# Nanobody swaps against a DUF2383 domain-containing protein

The target is a DUF2383 domain-containing protein from Flavobacteriaceae, possibly a single domain of it.

Target sequence: MKTTLEEAKENSHEDIVNHLQQLLEKNYDAEAGYKKAMTDADSSQLKNFLKQQAVLRNRFATELDKEIRDLNETPKEKGSVTGSLHRTWIDIKTAVTGNDDEAVLEECIRGEKASVSEYEDALTNQQFPPKIQHTLTKQVDEVKATLHKVKSLEDLKD

Starting nanobody: EVQLVESGGGVVQPGGSLRLSCAASGFNFNVFEMSWVRQAPGKGPEWVSSILGYTGTTMYADSVKGRFTISRDNSKNTLYLQMNSLRPEDTALYYCAKDFVLDIEAARSSQGTLVTVSS

Predicted starting complex, target first:
């Protein structure tokens, strides 16, 4: 028979894993959105930026996958049907229509802002083990660094 | 409840220095980005500087690069802004903000500390 304390610890584990799985799916969605946008973008500077962001999001997903496995859970797979694109990344997928590179970048920035909100909500509402908290904070710090640097196509020059 | 209390403002001549402090409570300080924002009389708010959570990466508005230094002491839950080579255009109400500052208007949650640079 489980004690109240044991039940509380089990619920914390489940909540931690659920947050990580949600963030994993969002990173897979972001990577897919960036890959689609990269192939449809016109400017080479924008293509290179989108490529770099896809690589970054793939690395984030890889790190989250490892944290979930270290908790003895099975991470959601890349390209899962249940892993439909997040609403903001759906907008990027549908907005890429030829030569409107500024609109593509604007949608990517909106998606990155949504990612910051999701990470910060998780970090505010859930206490994670220190290693996992460190991983999540580093990931969102990298997204914030990009948002501070890149606001328009002019910021991609050089 | 999140509380941010600024201090260290005052009147200083051009070329002078001031160090601002922001005492934080009510949240896990070391996890979140902290920022300085300023608002000059009759103007909208302007982002000044940010320092990221565990990485400690610092970022500055072009207008203050090389003159201002942001830092944090996570053991004291305190954010700092060292302001050197002050100019009259740095005159403003300075306040700190928790989290990513995309909406400067919504981020303000404190009284701030007034910095006046005049000869």
């Amino acid at each position: 028979m489980k004690t109240t304390l044991e039940e509380a610890k089990e619920n914390s584990h489940e909540d931690i894993v659920n947050h990580l799985q949600q963030l994993l799916e969002k990173n897979y969605d972001a990577e897919a959105g960036y890959k689609k946008a990269m192939t449809d973008a016109d400017s080479s500077q924008l293509k290179n930026f989108l490529k770099q962001q896809a690589v970054l999001r793939n690395r984030f997903a890889t790190e989250l996958d490892k944290e979930i496995r270290d908790l003895n859970e099975t991470p959601k797979e890349k390209g899962s049907v249940t892993g439909s694109l997040h609403r903001t990344w759906i907008d990027i997928k549908t907005a890429v229509t030829g030569n409107d590179d500024e609109a593509v970048l604007e949608e990517c920035i909106r998606g990155e802002k949504a990612s910051v909100s999701e990470y910060e909500d998780a970090l505010t509402n859930q206490q994670f083990p220190p290693k996992i908290q460190h991983t999540l904070t580093k990931q969102v710090d990298e997204v914030k660094a990009t948002l501070h640097k890149v606001k328009s196509l002019e910021d991609l020059k050089d | 409840e999140v509380q941010l209390v600024e201090s260290g403002g005052g009147v200083v001549q051009p070329g002078g220095s001031l160090r601002l402090s922001c005492a934080a409570s009510g949240f896990n300080f070391n996890v979140f980005e902290m920022s300085w924002v300023r608002q000059a009389p009759g103007k909208g708010p302007e982002w000044v500087s940010s320092i990221l959570g565990y990485t400690g990466t610092t970022m500055y508005a072009d207008s203050v690069k090389g003159r201002f230094t942001i830092s944090r002491d996570n053991s004291k839950n305190t954010l700092y802004l060292q302001m050197n080579s002050l100019r009259p255009e740095d005159t403003a109400l300075y306040y700190c903000a928790k989290d990513f500052v995309l909406d400067i208007e919504a981020a303000r949650s404190s009284q701030g500390t007034l910095v006046t640079v005049s000869s």

The site is helical and largely polar, running along the target from Lys113 to Thr124 and from Gln133 to His148, with nonpolar side chains at Val116, Leu123, Ala145 and Leu147. Numbering is sequential along each chain and follows no antibody scheme.

All structures and binding effects here are computed predictions, not laboratory measurements. Each mutant carries a swap in the nanobody and is compared with the reference, the best design up to that point.

## Leu52→His

Leu52 rests against the target's Asp141 and Lys144, so does a polar ring suit these charged neighbours?

The result is a large predicted loss, with no reliable bound arrangement. Leucine probably fits against the carbon portions of those side chains in a way that a flat ring cannot.

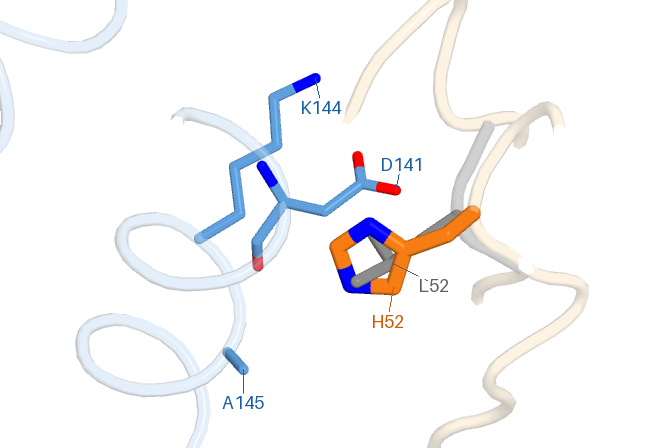
Leu52→His is overlaid on the reference pose, with the old side chain gray, the new one orange, and target Asp141, Lys144 and Ala145 blue. In every panel, a dashed line is a polar contact in that particular model; a bond that most other predictions lack is treated as absent in the text.

## Leu52→Lys

What if a positive charge replaces the leucine beside target Asp141 and Lys144?

This mutant is predicted to bind far worse, and its placement is uncertain. Any attraction to Asp141 may be outweighed by repulsion from Lys144 and poorer nonpolar packing.

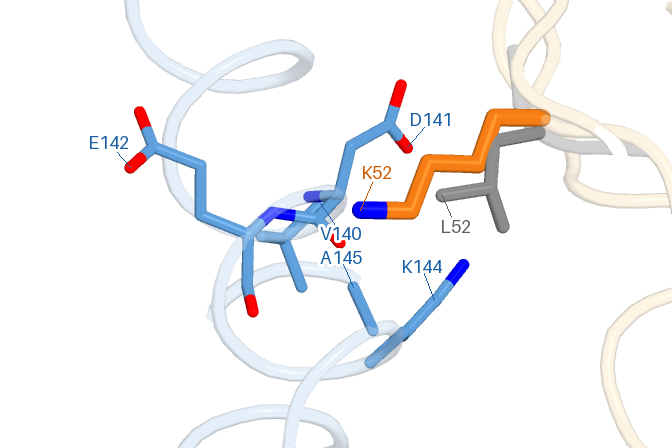
Leu52→Lys is overlaid on the reference pose near target Asp141, Glu142 and Lys144.

## Val31→Thr

Val31 touches the target's Gln133, so how does a polar side chain of similar shape fare?

The swap is expected to hurt, and no dependable complex emerges. Threonine trades a methyl for a hydroxyl, which suggests that nonpolar surface matters here.

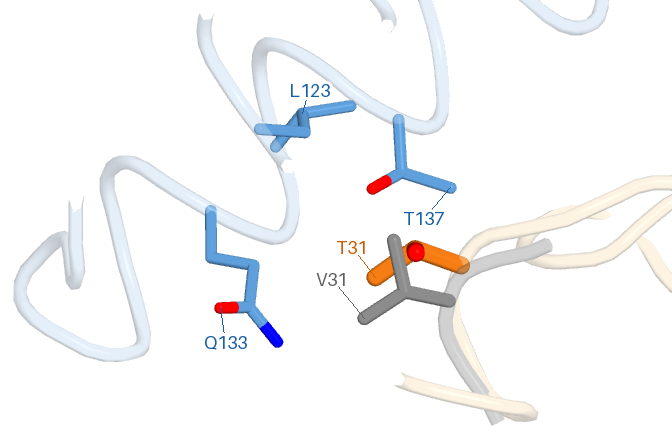
Val31→Thr appears with target Leu123, Gln133 and Thr137.

## Phe32→Trp

Phe32 lies against target Thr124, so what does a larger aromatic ring do?

It is predicted to destabilize the complex greatly. The new contacts are unresolved, but the indole may be too bulky for the space beside the helix.

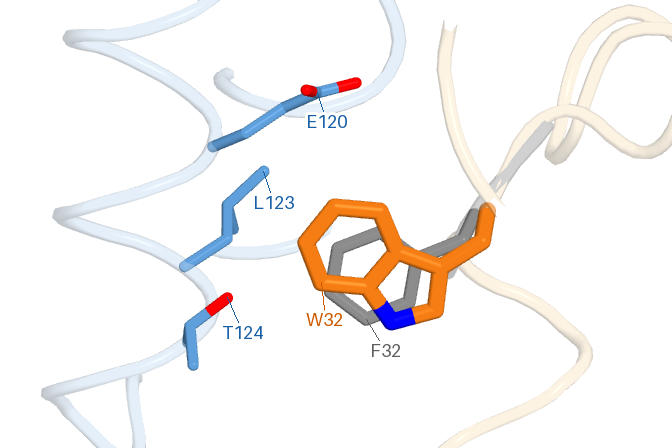
Phe32→Trp appears with target Glu120, Leu123 and Thr124.

## Leu102→Phe

Can an aromatic ring take over Leu102's contact with target Lys113?

The mutant is predicted to bind worse and cannot be placed reliably. A rigid ring may follow the lysine's carbon chain less well than leucine does.

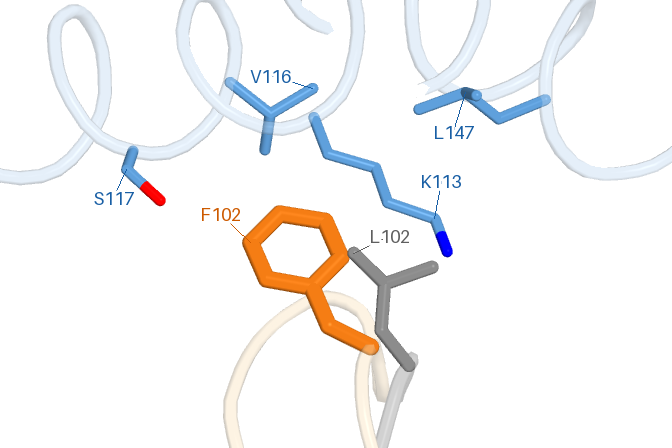
Leu102→Phe is shown beside target Lys113, Val116, Ser117 and Leu147.

## Val31→Ile

What happens when Val31, next to target Gln133, grows by one carbon?

This is a predicted gain, and Ile31 enters the reference. It now meets target Leu123, a plausible hydrophobic partner for the longer side chain. Elsewhere, binder Asp99 gains a salt bridge to target Lys144, and binder Val101 settles against target Leu147 and His148, while binder Phe100 leaves His148. The benefit may partly reflect this wider adjustment.

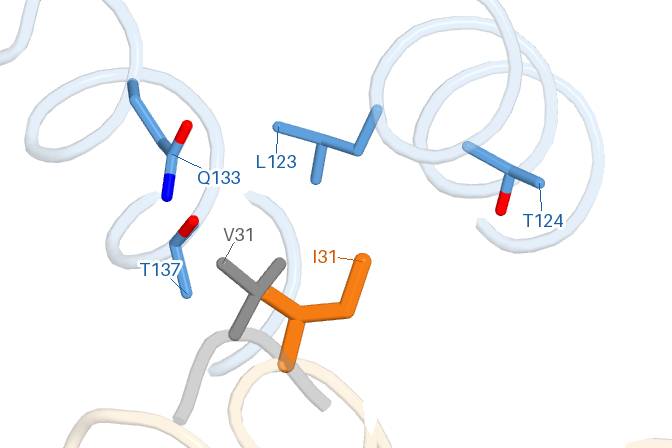
Val31→Ile is shown beside target Leu123, Thr124, Gln133 and Thr137.

## Leu52→Thr

How does a small hydroxyl-bearing residue compare with Leu52 against target Asp141 and Lys144?

It is expected to hurt badly, and the binding geometry becomes uncertain. Threonine is probably too short and polar to reproduce leucine's packing.

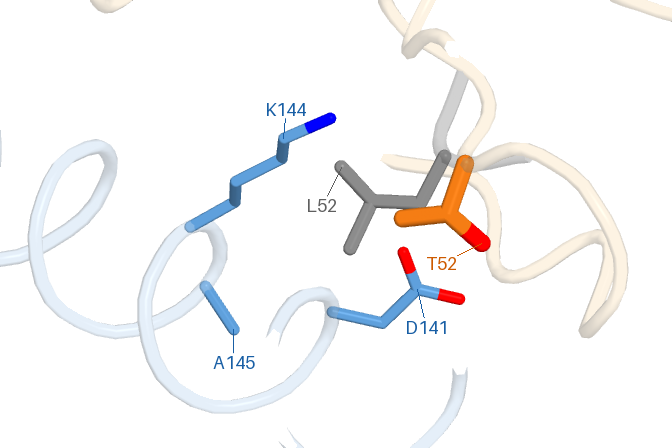
Leu52→Thr appears with target Asp141, Lys144 and Ala145.

## Val101→Pro

Val101 now nestles against target Lys144, Leu147 and His148, so what comes of stiffening its loop with proline?

A large predicted loss follows, without a well-defined complex. Proline restricts the backbone and removes an amide hydrogen, either of which could disturb the loop shape behind those contacts.

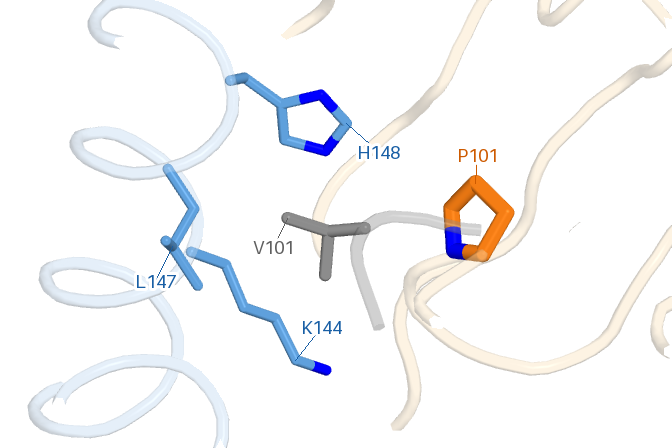
Val101→Pro is drawn with target Lys144, Leu147 and His148.

## Ser50→Arg

Ser50 only grazes target His148, so what does a much longer side chain offer?

The mutant is predicted to bind far worse, and its contacts cannot be assigned. Arginine may crowd the interface while bringing positive charge near target Lys144.

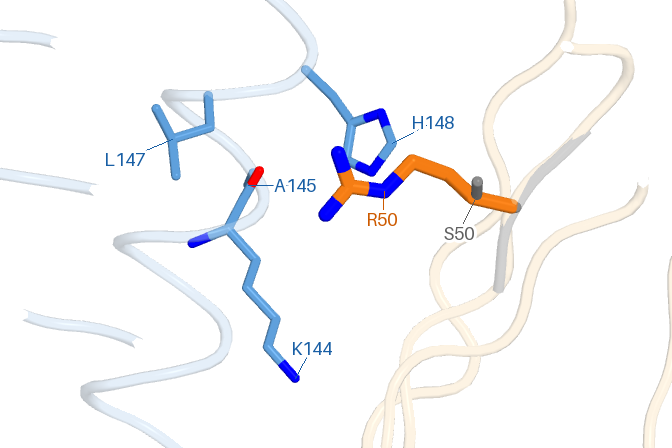
Ser50→Arg is overlaid on the reference pose near target Lys144, Ala145, Leu147 and His148.

## Tyr54→Arg

Tyr54 leans on target His134 and Thr137 and makes a backbone hydrogen bond to Asp141, so can arginine serve here?

The swap is predicted to destabilize the complex severely, leaving no trustworthy geometry. The aromatic ring likely provides a packing surface that a flexible, charged chain cannot replace, even with an aspartate nearby.

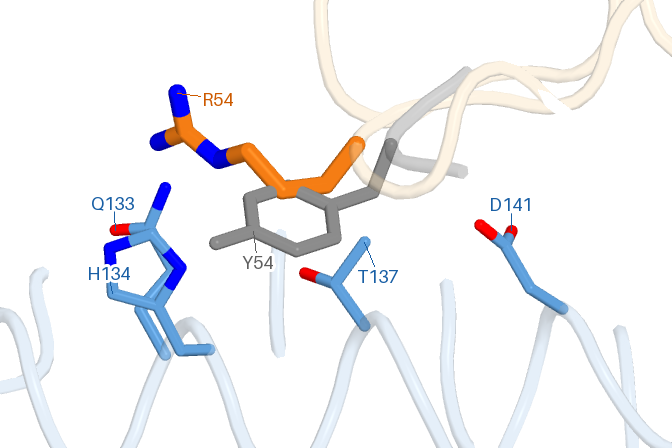
Tyr54→Arg is drawn with target Gln133, His134, Thr137 and Asp141.

## Leu52→Ile

Does moving the branch point of Leu52 matter to its fit against target Asp141 and Lys144?

The move is expected to hurt. Ile52 keeps Asp141 and touches target Ala145 but loses Lys144. Because the two isomers are similarly hydrophobic, shape is the likely cause.

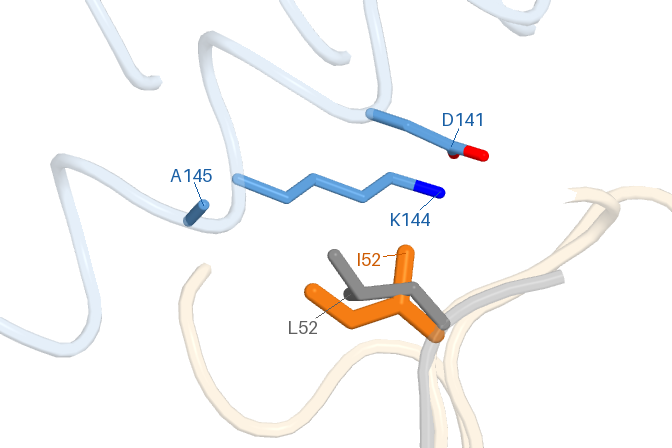
Leu52→Ile appears with target Asp141, Lys144 and Ala145.

## Leu102→Ile

What does the same exchange do at Leu102, which now contacts target Lys113 and Val116?

Here the predicted loss is large, and the nanobody has no clear placement. Together with the phenylalanine mutant, this suggests that the position depends on leucine's shape as well as its hydrophobicity.

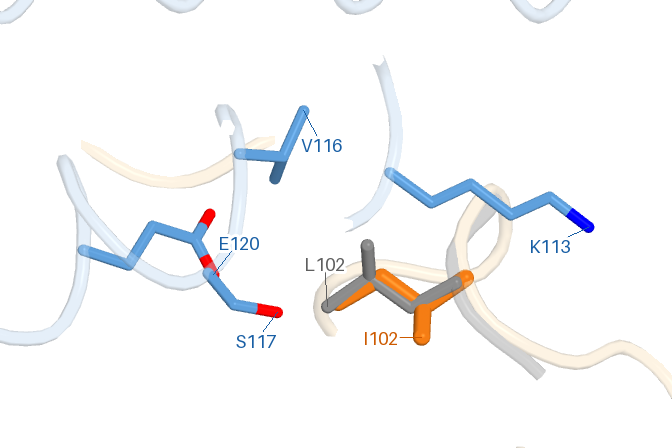
Leu102→Ile is shown beside target Lys113, Val116, Ser117 and Glu120.

## Gly53→Ala

Gly53 only brushes target Asp141 in the current reference, so what does adding a methyl group do?

It is predicted to stabilize the complex, and Ala53 joins Ile31 in the reference. Ala53 makes a backbone hydrogen bond to Asp141, as glycine does in the starting design. Being less flexible, alanine may hold the loop in a shape that favors this bond.

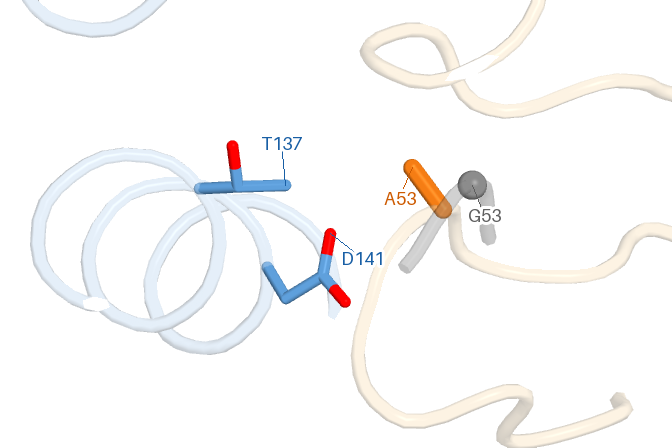
Gly53→Ala is drawn with target Thr137 and Asp141.

## Glu33→Ser

Glu33 lies against target Lys144 and His148 and hydrogen-bonds to the histidine, so how does a short, neutral residue compare?

The mutant is predicted to bind far worse. Ser33 hydrogen-bonds to Lys144 but no longer reaches His148. Binder Asp99 loses its salt bridge, and binder Val101 parts from target Lys144 and Leu147.

New contacts also appear: binder Phe32 meets target Leu123 and Thr124, and binder Tyr54 hydrogen-bonds to target His134. They apparently cannot compensate, perhaps because glutamate's reach and charge organize the region around Lys144.

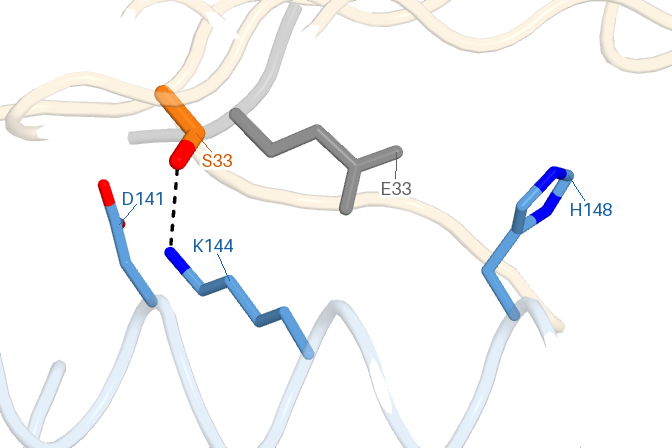
Glu33→Ser appears with target Asp141, Lys144 and His148.

## Gly56→Phe

Gly56 has no consistent contact with the target, so what happens when it acquires a large ring?

The swap is expected to help, and Phe56 is carried forward with Ile31 and Ala53. It makes only glancing contact with target Asp141, so the contacts do not explain the gain.

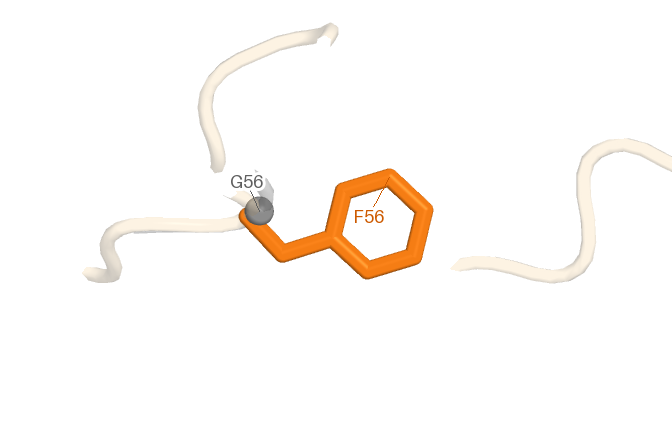
Gly56→Phe is shown with no target residue close enough to draw.

## Leu52→Arg

With Leu52 now against target Asp141, Lys144 and Ala145, how does arginine fare in its place?

It brings a large predicted loss and no settled binding mode. As with lysine, a long cationic chain probably fits poorly here and may repel Lys144.

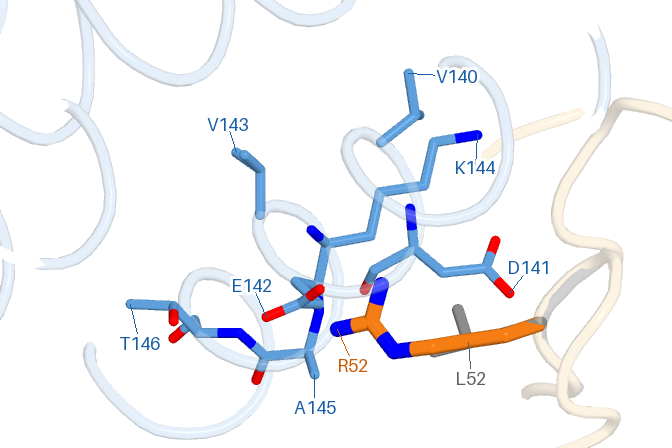
Leu52→Arg is overlaid on the reference pose near target Asp141, Glu142, Lys144 and Ala145.

## Ala53→Asn

Ala53 hydrogen-bonds to target Asp141 through its backbone, so what does a side-chain amide contribute?

The swap is expected to hurt greatly. Asn53 loses the backbone bond and merely skims target Thr137 and Asp141, although binder Tyr54 gains a hydrogen bond to target His134. The position seems to have room for a methyl, whereas a larger group may displace the loop.

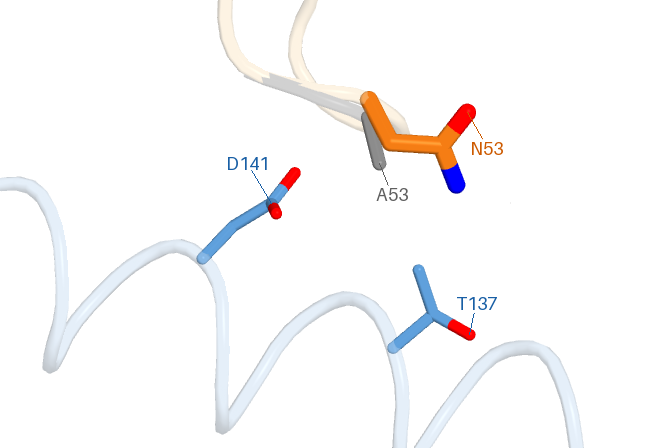
Ala53→Asn is drawn with target Thr137 and Asp141.

## Val31→Ile + Gly53→Ala + Gly56→Phe

The best design of the series combines these swaps. It is predicted to bind far better than the starting nanobody, and its interface is modelled with confidence.

Final sequence: EVQLVESGGGVVQPGGSLRLSCAASGFNFNIFEMSWVRQAPGKGPEWVSSILAYTFTTMYADSVKGRFTISRDNSKNTLYLQMNSLRPEDTALYYCAKDFVLDIEAARSSQGTLVTVSS

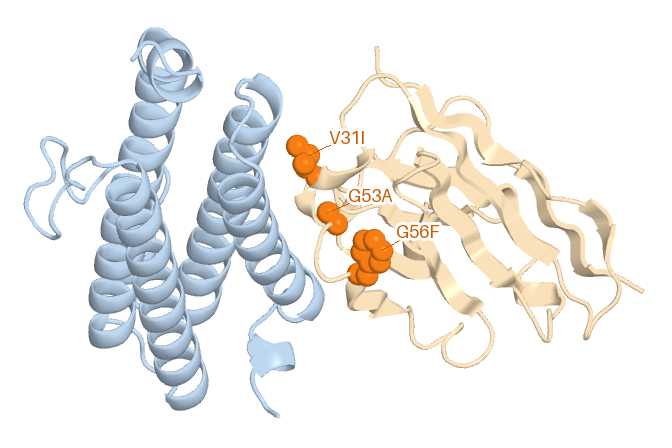
The whole complex shows the target in pale blue and the nanobody in pale orange, with side chains that differ from the start as orange spheres.

## What does this target want from a binder?

The predictions favor an interface centred on target Asp141, Lys144 and His148. Asp141 takes backbone hydrogen bonds from binder Ala53, Tyr54 and Thr55, along with a bond from the threonine side chain. Acidic binder residues suit the other two, with Asp99 pairing with Lys144 and Glu33 bonding to His148. Binder Trp47 and Met59 also flank His148, though no swap tests them.

Around this centre, the predictions favor closely fitted hydrophobic side chains on the binder: isoleucine at 31 against target Leu123, leucine at 52 over Asp141, Lys144 and Ala145, valine at 101 by Leu147, and leucine at 102 on Lys113 and Val116. They also prefer phenylalanine at binder position 32, tyrosine at 54, a small alanine at 53 and, for unclear reasons, phenylalanine at 56.

On the binder, they argue against positive charge at 50, 52 or 54, polar replacements at 31, 52 or 53, serine at 33, a larger ring at 32 and proline at 101. At 52 and 102, even exchanging leucine for isoleucine is predicted to weaken binding.